# Mutating a minibinder against an eL8/eL30/eS12/Gadd45 domain protein

The target was the ribosomal protein eL8/eL30/eS12/Gadd45 domain-containing protein from a Clostridiaceae bacterium.

Target sequence: MTRQRQINRKVSSPEKAEPEAVWRMLGLAARAGRVLIGVEGVAKAVRRHKAQLVILAADAAADTAQKAKRLCQQAGVPIRQFGTKNEIGHWTGHTARAIAAVLDDGFGRRLTTLIDQIIEPAGKDRQMNNDVNTTLGG

Starting binder sequence: MSEEEELLERFRHIKLSRRAADKLIEILDELEERGMSPEESEEFVMRRIAADLRFRARRRGAGGESPEERFDEAIEALEREIEEILSQ

Backbone model:
Amino acid sequence: MTRQRQINRKVSSPEKAEPEAVWRMLGLAARAGRVLIGVEGVAKAVRRHKAQLVILAADAAADTAQKAKRLCQQAGVPIRQFGTKNEIGHWTGHTARAIAAVLDDGFGRRLTTLIDQIIEPAGKDRQMNNDVNTTLGG
Amino acid sequence: MSEEEELLERFRHIKLSRRAADKLIEILDELEERGMSPEESEEFVMRRIAADLRFRARRRGAGGESPEERFDEAIEALEREIEEILSQ
């Protein structure tokens, strides 16, 4: 019973998303009008249950990061720390921003999946058991 | 960097109309329902948008259309392409 994670999943167990895939998807969400940026707008979207994912820059100020994490935890909104303020601003069409909210469930799920594939290598035991650990990791 | 990636970088600030944005979201949903991962669906869509933008820039000299109109048209062309693929 070796490696029962099958390579035959047509979608393929995700190996590694490239960081650029996250940024391209965020940019697409922003072009679709499904992204808010900035602490005040994000907080409002979270409290009103419109935010489906919050992306927090890794270089955000500590107090901003702590407030965002607490707010999202209280509201049950997924939050991920990823990228820099400059990257978030660049891909959403603004100057540097510490925080963005994704307002669409589909974009939120897509971005969460992509980010997790980068910061959480897909199931270490499951990754090897997915038998795609080499092929997908390519 | 590919020519398509450079083109998309130049237009990274462009907003879609509400109608085009709704179509884009539906397209991504359809592709993923048919088995594409999020990375695959984004790559598929963006590659075709970029190709359409490149084609339009060559035909019209780019300076006559707004970037928003070009993106909206690219989404509409993609919608037609996807409907054809999914109807076979």

All structures and binding effects described here were predicted by a model, and experiments might show something different.

1. The first candidate put aspartate in place of both Lys15 and Met46 of the starting binder. Lys15, in a loop, had brushed target Ala30, Arg31 and Thr92, while Met46, in helix 3, had rested on target Leu28. Predicted affinity fell sharply. Asp15 still grazed target Ala30 and Arg31, but Asp46 lost the leucine contact and only skimmed target Arg24 and Arg31. Placing a charge where a nonpolar side chain had met a leucine probably contributed.

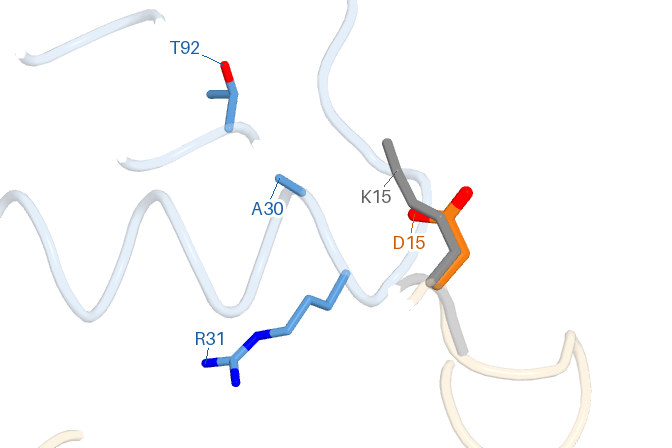
Aspartate in place of Lys15 near target Ala30, Arg31 and Thr92, with the old side chain gray, the new one orange and target residues blue. In every panel, a dashed line is a polar contact in that particular model; the discussion ignores those that don't recur across predictions.

2. Next came valine in place of loop residue Ser37 and glutamine in place of Pro38 in helix 3. The serine had no lasting target contact, whereas the proline had sat against target Arg110, Thr113 and Leu114. The pair was computed to be strongly unfavorable, and the binder could not be placed reliably. Serine followed by proline often starts a helix, so the mutations may have disturbed both local structure and packing.

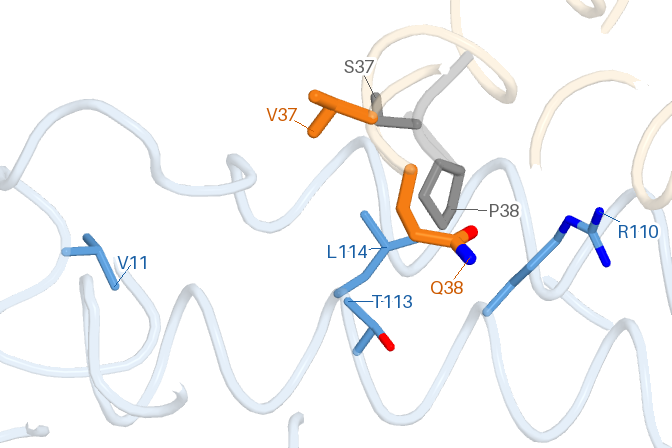
Glutamine in place of Pro38 and valine in place of Ser37, with target Arg110, Thr113 and Leu114.

3. This candidate had aspartate in place of Leu8 in helix 1 and Arg12 in the following loop, plus tyrosine in place of Leu16. Both leucines had hydrogen-bonded through their backbones to target Arg31, and Arg12 had engaged target His90. It was far inferior to the starting design by the score. No dependable bound arrangement emerged, so contacts could not show which mutation mattered.

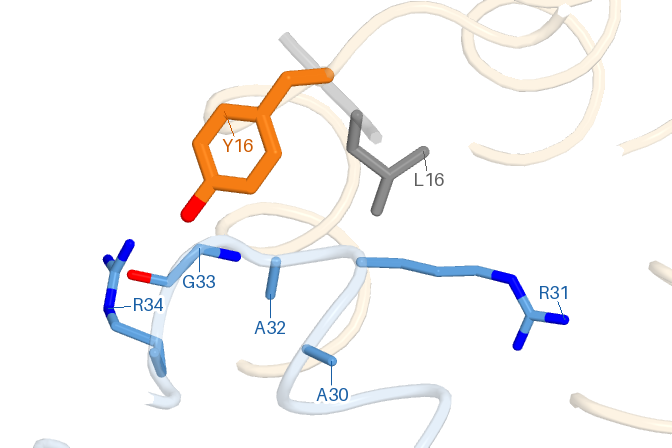
Tyrosine in place of Leu16, overlaid on the earlier pose beside target Ala30 through Arg34.

4. Alanine went in place of Glu9 in helix 1, with tryptophan in place of Asp22 and asparagine in place of binder Leu28 in helix 2. On the target, Glu9 had hydrogen-bonded to His90, Asp22 had paired with Arg34, and the leucine had leaned on Phe107 and Arg110. Predicted affinity fell steeply. The binder sat differently, with Trp22 against target Gly106, Phe107 and Arg110, and neither Ala9 nor Asn28 in steady contact. The new packing apparently could not replace the lost anchors.

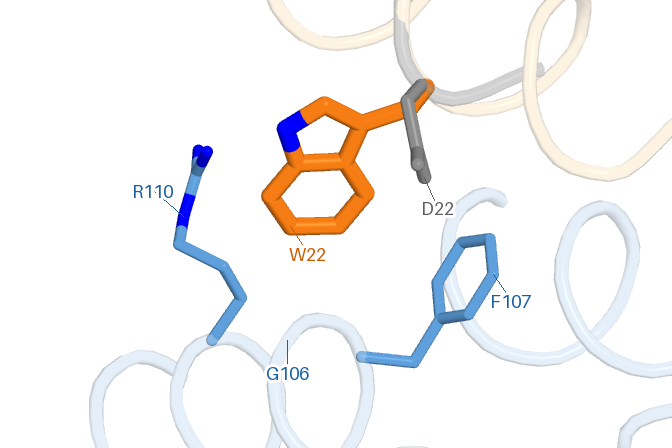
Tryptophan in place of Asp22 near target Gly106, Phe107 and Arg110, with the earlier binder superimposed.

5. The fifth candidate carried isoleucine in place of Glu4, a helix 1 residue without a steady partner, and asparagine in place of Asp29, which had formed a salt bridge from helix 2 to target Arg110. Predicted affinity rose, making this the current lead. Ile4 made no stable contact, Asn29 hydrogen-bonded to Arg110, binder Glu32 gained a salt bridge to target Arg109, and binder His13 bonded to the backbone of target Gly93. A neutral amide seemed sufficient beside Arg110, though neither mutation was tested alone.

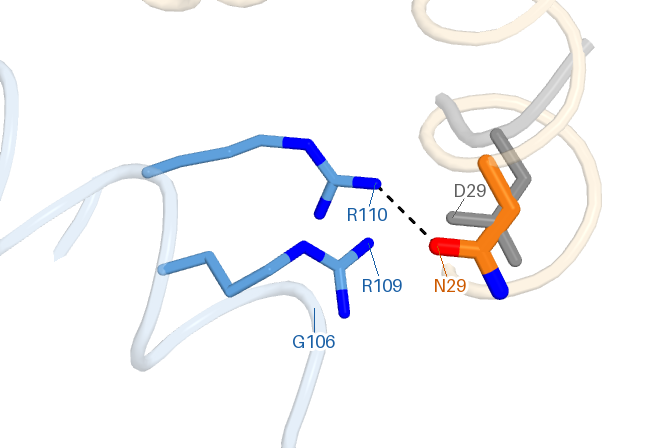
Asparagine in place of Asp29, with target Gly106, Arg109 and Arg110.

6. The current lead then received threonine in place of its Ala21, glutamate in place of Pro38 and aspartate in place of Glu42. The helix 2 alanine had touched target Ala32, the proline had met the patch around target Leu114, and Glu42 in helix 3 had lain across target Ala21, Arg24 and Met25, pairing with the arginine. The combination was computed to be highly unfavorable. It yielded no trustworthy pose, perhaps because several close fits changed together.

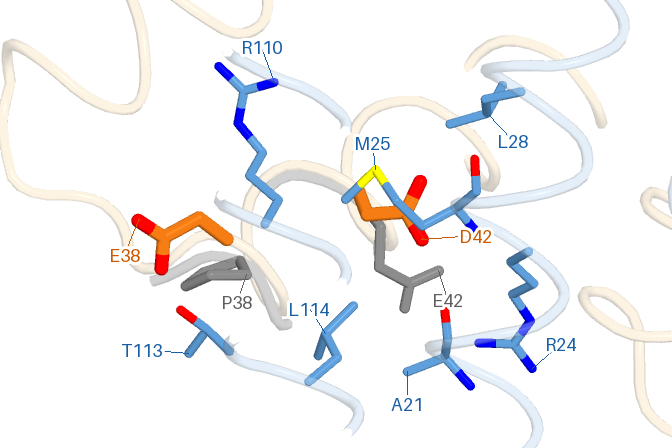
Glutamate in place of Pro38 and aspartate in place of Glu42, overlaid on the earlier pose near target Arg24, Met25, Arg110 and Leu114.

7. Here valine stood in place of loop residue Ile14, isoleucine in place of Asp22 and glutamine in place of Glu32. The Ile14 backbone had bonded to target Arg31, while in helix 2 Asp22 had paired with target Arg34, and Glu32 with target Arg109 and Arg110. Predicted affinity fell a long way. Val14 and Ile22 only grazed those partners, and Gln32 kept just a hydrogen bond to Arg110. Weaker polar pairing with the arginines was a likely cause.

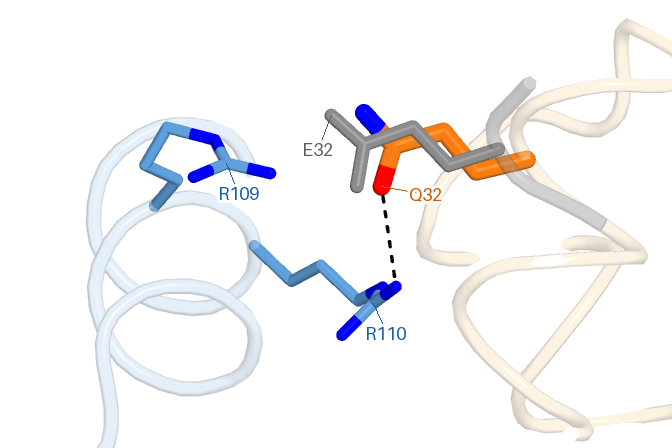
Glutamine in place of Glu32, with target Arg109 and Arg110.

8. Phenylalanine was put in place of both Glu5 and Leu24, and valine in place of binder Leu28. Glu5 in helix 1 had paired with target Arg24 while lying near the like-charged target Glu20. In helix 2, Leu24 had touched target Leu28, and binder Leu28 had met target Phe107 and Arg110. By the score, the candidate was markedly inferior. Its placement was uncertain, but losing the charge pair and reshaping the nonpolar face could each have hurt.

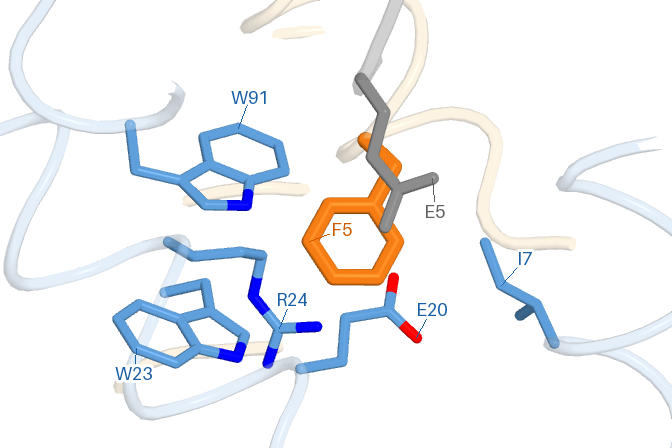
Phenylalanine in place of Glu5, with target Glu20, Trp23, Arg24 and Trp91.

9. The next candidate had aspartate in place of both Glu32, the partner of target Arg109 and Arg110, and Glu42, which had covered target Ala21, Arg24 and Met25. Predicted affinity fell heavily. Asp32 paired only with Arg109, and Asp42 kept the salt bridge to Arg24 but no longer packed against it. Because charge was unchanged, the extra reach of glutamate probably mattered at one or both sites.

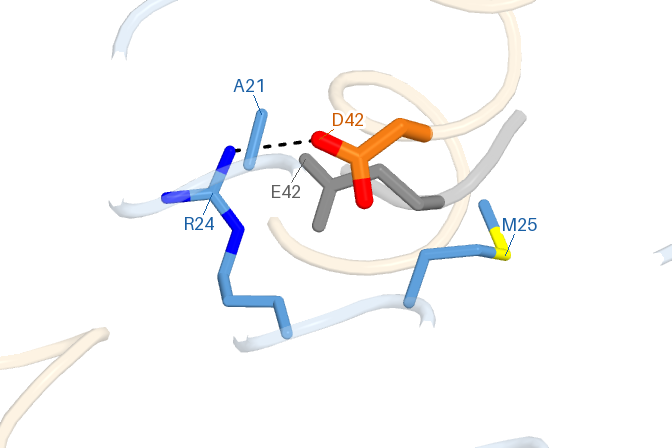
Aspartate in place of Glu42, with target Ala21, Arg24 and Met25.

10. Valine in place of Ile14 returned, now with alanine in place of Ser41 in helix 3. Ile14 had made a backbone hydrogen bond to target Arg31, and Ser41 had lightly touched target Met25 and Arg110. The result was computed to be unfavorable. Val14 preserved the bond and Ala41 had no steady contact, small differences that did not clearly explain the loss.

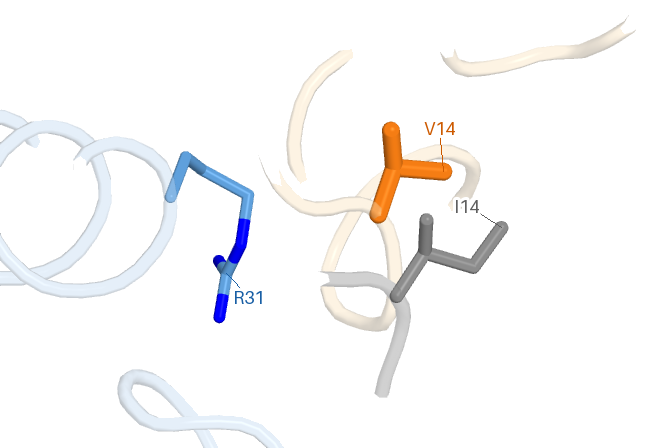
Valine in place of Ile14, with target Arg31.

11. Glutamine went in place of Glu5 and Arg12, and leucine in place of Glu32. The glutamates had paired with target arginines, Glu5 with Arg24 and Glu32 with Arg109 and Arg110, while Arg12 had rested on target His90 and bonded through its backbone to target Arg31. Predicted affinity fell far below that of the current lead. No convincing pose was found, plausibly because the salt bridges had helped to orient the binder.

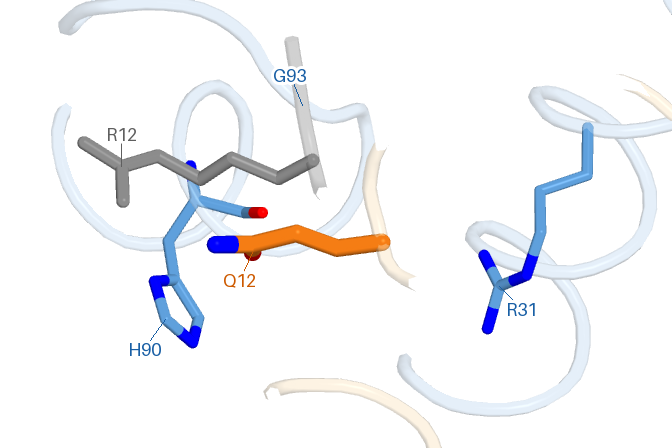
Glutamine in place of Arg12, with target Arg31, His90 and Gly93.

12. This candidate combined threonine in place of Phe11 in helix 1, valine in place of Ile14 and asparagine in place of Asp22. Phe11 had merely brushed target Arg31, the Ile14 backbone had bonded to it, and Asp22 had paired with target Arg34. It was superior by the score and became the current lead. Thr11 hydrogen-bonded to Arg31 through both backbone and side chain, although Val14 now only grazed it. Asn22 hydrogen-bonded to Arg34, and binder Lys15 gained a bond to the backbone of target Ala30. A small hydroxyl side chain may have suited Arg31 better than an aromatic ring.

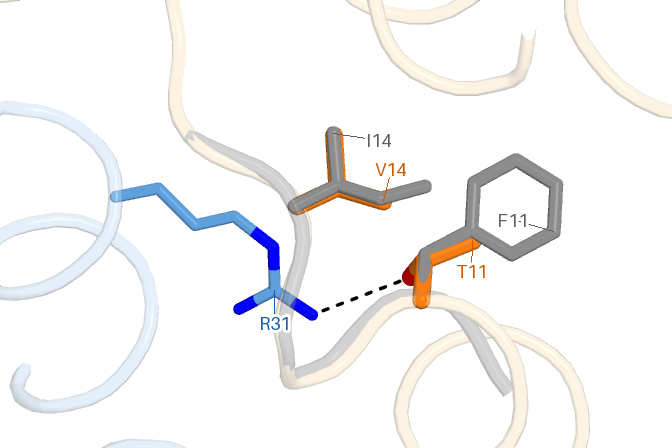
Threonine in place of Phe11 and valine in place of Ile14 near target Arg31, with the earlier binder superimposed.

13. Tyrosine in place of Met46 came with isoleucine in place of Arg48, also in helix 3, and histidine in place of Glu81 in helix 4. Only the methionine had held a steady contact, with target Leu28. Predicted affinity fell. Tyr46 retained that contact, packed against target Arg24 and hydrogen-bonded to its backbone, while the other two stayed off the interface. The added contacts did not explain the decline, which might have arisen within the binder's own fold.

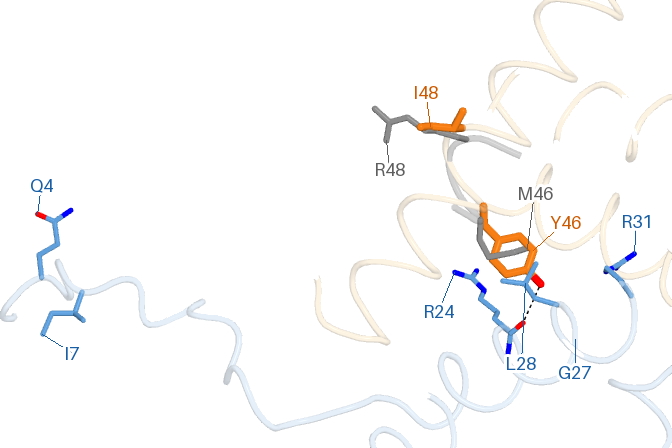
Tyrosine in place of Met46 and isoleucine in place of Arg48, with target Arg24, Gly27, Leu28 and Arg31.

14. Two starting residues were restored: phenylalanine in place of Thr11, which had hydrogen-bonded to target Arg31, and aspartate in place of Asn29, which had hydrogen-bonded to target Arg110. The reversal was computed to be unfavorable. Asp29 regained its salt bridge, but Phe11 scarcely reached Arg31, and binder Lys15 lost its bond to target Ala30. This supported a role for the hydrogen bonds around Arg31, without separating the two mutations.

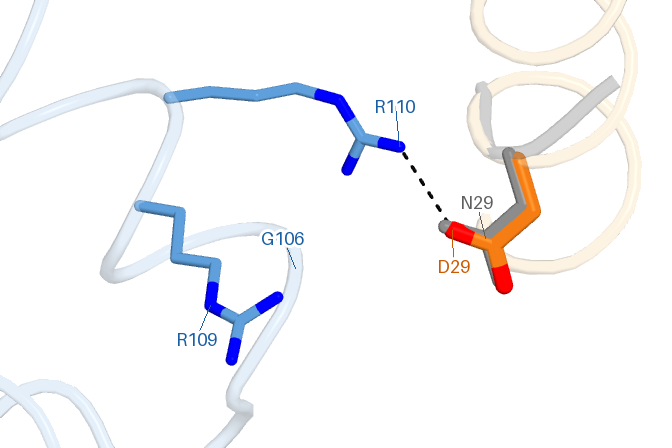
Aspartate in place of Asn29, with target Gly106, Arg109 and Arg110.

15. Phenylalanine was tried in place of both Met1 and Ile4, along with valine in place of Ile25 in helix 2. In the current lead, the terminal Met1 had skimmed target Arg24, Ile4 had packed against it, and Ile25 had rested on target Arg34 and Phe107. Predicted affinity was essentially unchanged. Both rings only brushed Arg24, and Val25 lightly touched target Arg34, Asp104 and Phe107. Somewhat looser packing appeared tolerable at these positions.

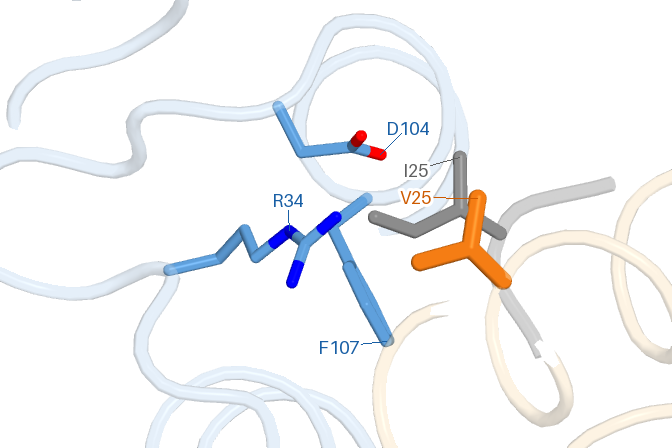
Valine in place of Ile25, with target Arg34, Asp104 and Phe107.

16. The following candidate had phenylalanine in place of Ile25, the neighbor of target Arg34 and Phe107, and glutamine in place of Arg47, a helix 3 residue with no regular target contact. It proved far inferior by the score. The binder shifted, Phe25 lay against target Gly106 instead, and the side chain of binder Thr11 lost its bond to target Arg31. Since valine had been tolerated, the ring was probably too bulky for this site.

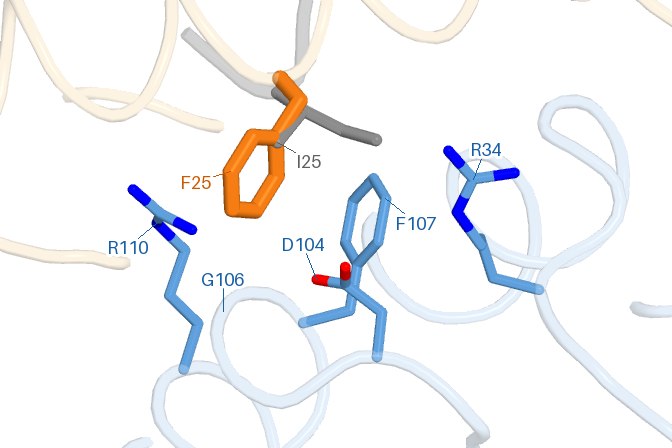
Phenylalanine in place of Ile25, with target Arg34, Gly106 and Phe107.

17. Phenylalanine went in place of loop residue His13, then in light contact with target Gly93, and glycine in place of Asn22, the hydrogen-bond partner of target Arg34. A large fall in predicted affinity followed. Phe13 grazed target Arg31 and Gly22 grazed target Ala32 and Arg34, while the binder moved and helix 1 lost hydrogen bonds to target Arg31 and His90. Glycine offered Arg34 no side chain and may also have loosened helix 2.

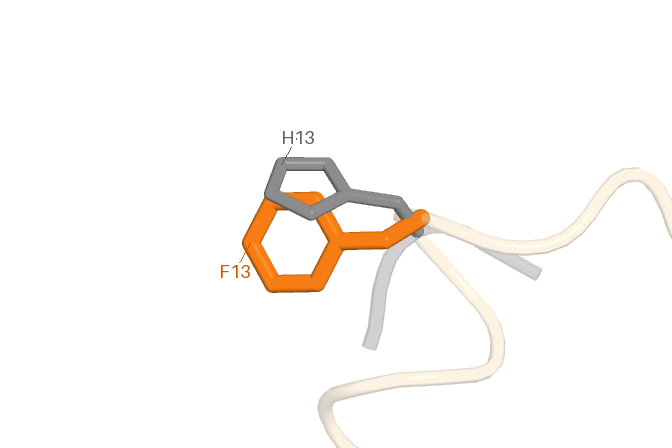
Phenylalanine in place of His13, with the earlier binder superimposed.

18. Helix 1 received aspartate in place of Glu5 and methionine in place of Leu8, and a loop received threonine in place of Ser66. Glu5 had lain near target Glu20, Leu8 had touched target Arg24 and Trp91 and bonded through its backbone to target Arg31, and Ser66 had no steady partner. The set was computed to be favorable and gave the new current lead. Asp5 formed a salt bridge with Arg24, which also gained a hydrogen bond from binder Ser2. Met8 kept the leucine's contacts and added packing against target Gly27 and Arg31, while Thr66 stayed clear. Less charge repulsion and methionine's flexible reach may both have helped.

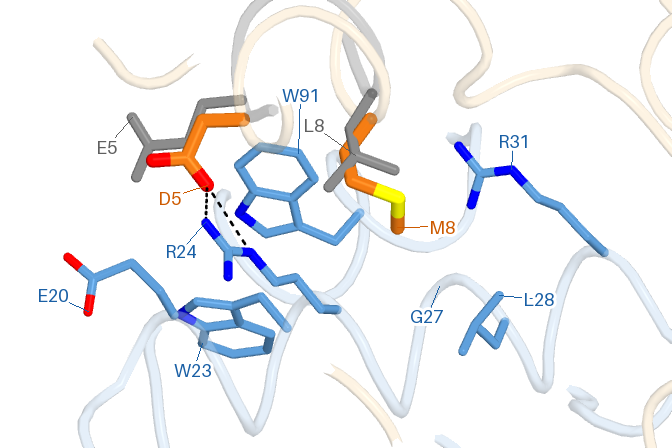
Methionine in place of Leu8 and aspartate in place of Glu5, with target Glu20, Arg24, Gly27, Arg31 and Trp91.

19. Phenylalanine in place of binder Leu28 was paired with leucine in place of Glu39 in helix 3. The original leucine had rested on target Phe107, and Glu39 had skirted target Lys16 through Glu18, Ala21 and Leu114. By the score, the candidate was about level with the current lead, which was retained. Phe28 met target Met25, Leu28, Phe107 and Arg110, and Leu39 met target Glu15, Ala17 and Leu114. Binder Ser2, Ile4 and Met8 lost contacts, however, which may have offset those gains.

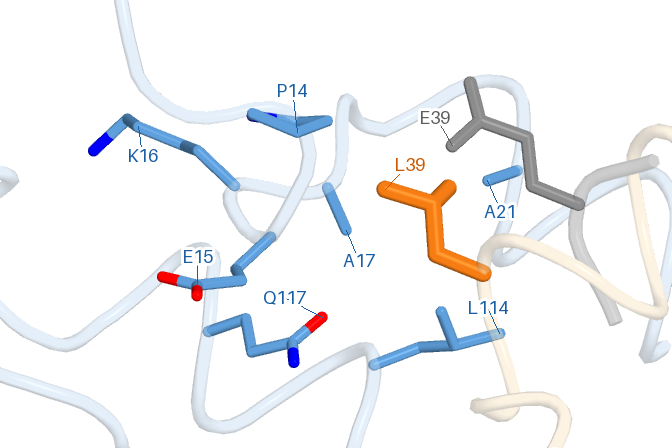
Leucine in place of Glu39, with target Glu15, Ala17 and Leu114.

Candidate 18 was the best design overall, far superior to the start by the score. It carried Ile4 and Asn29 from candidate 5, Thr11, Val14 and Asn22 from candidate 12, and its own Asp5, Met8 and Thr66.

Final binder sequence: MSEIDELMERTRHVKLSRRAANKLIEILNELEERGMSPEESEEFVMRRIAADLRFRARRRGAGGETPEERFDEAIEALEREIEEILSQ

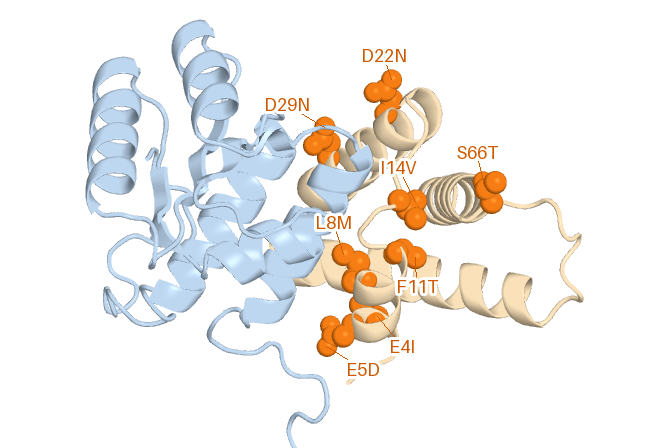
The final complex, with the target pale blue, the binder pale orange and side chains that differ from the start as orange spheres.

The predictions favored a binder that gave the target's arginines polar partners around a nonpolar center. In the confidently modelled final interface, target Arg31 was held by the binder backbone at positions 8, 11 and 16 and by the Thr11 hydroxyl. Target Arg24 was met by an acid at position 5, a flexible nonpolar chain at 8 and glutamate at 42. Asparagines at 22 and 29 sufficed for target Arg34 and Arg110, while glutamate at 32 spanned target Arg109 and Arg110. Binder Leu24, Ile25, Leu28 and Met46 covered target Leu28 and Phe107, flanked by binder Pro38 on target Leu114 and binder Arg12 on target His90.

The predictions disfavored candidates that shortened the glutamates at 32 and 42, removed the charge at 5 or 32, replaced Pro38, put aspartate at 8 or 46, crowded position 25, shrank position 28 or left position 22 without a polar group suited to target Arg34. Extra contacts alone did not ensure higher predicted affinity. Because every candidate combined mutations, each preference at a single position remained an inference.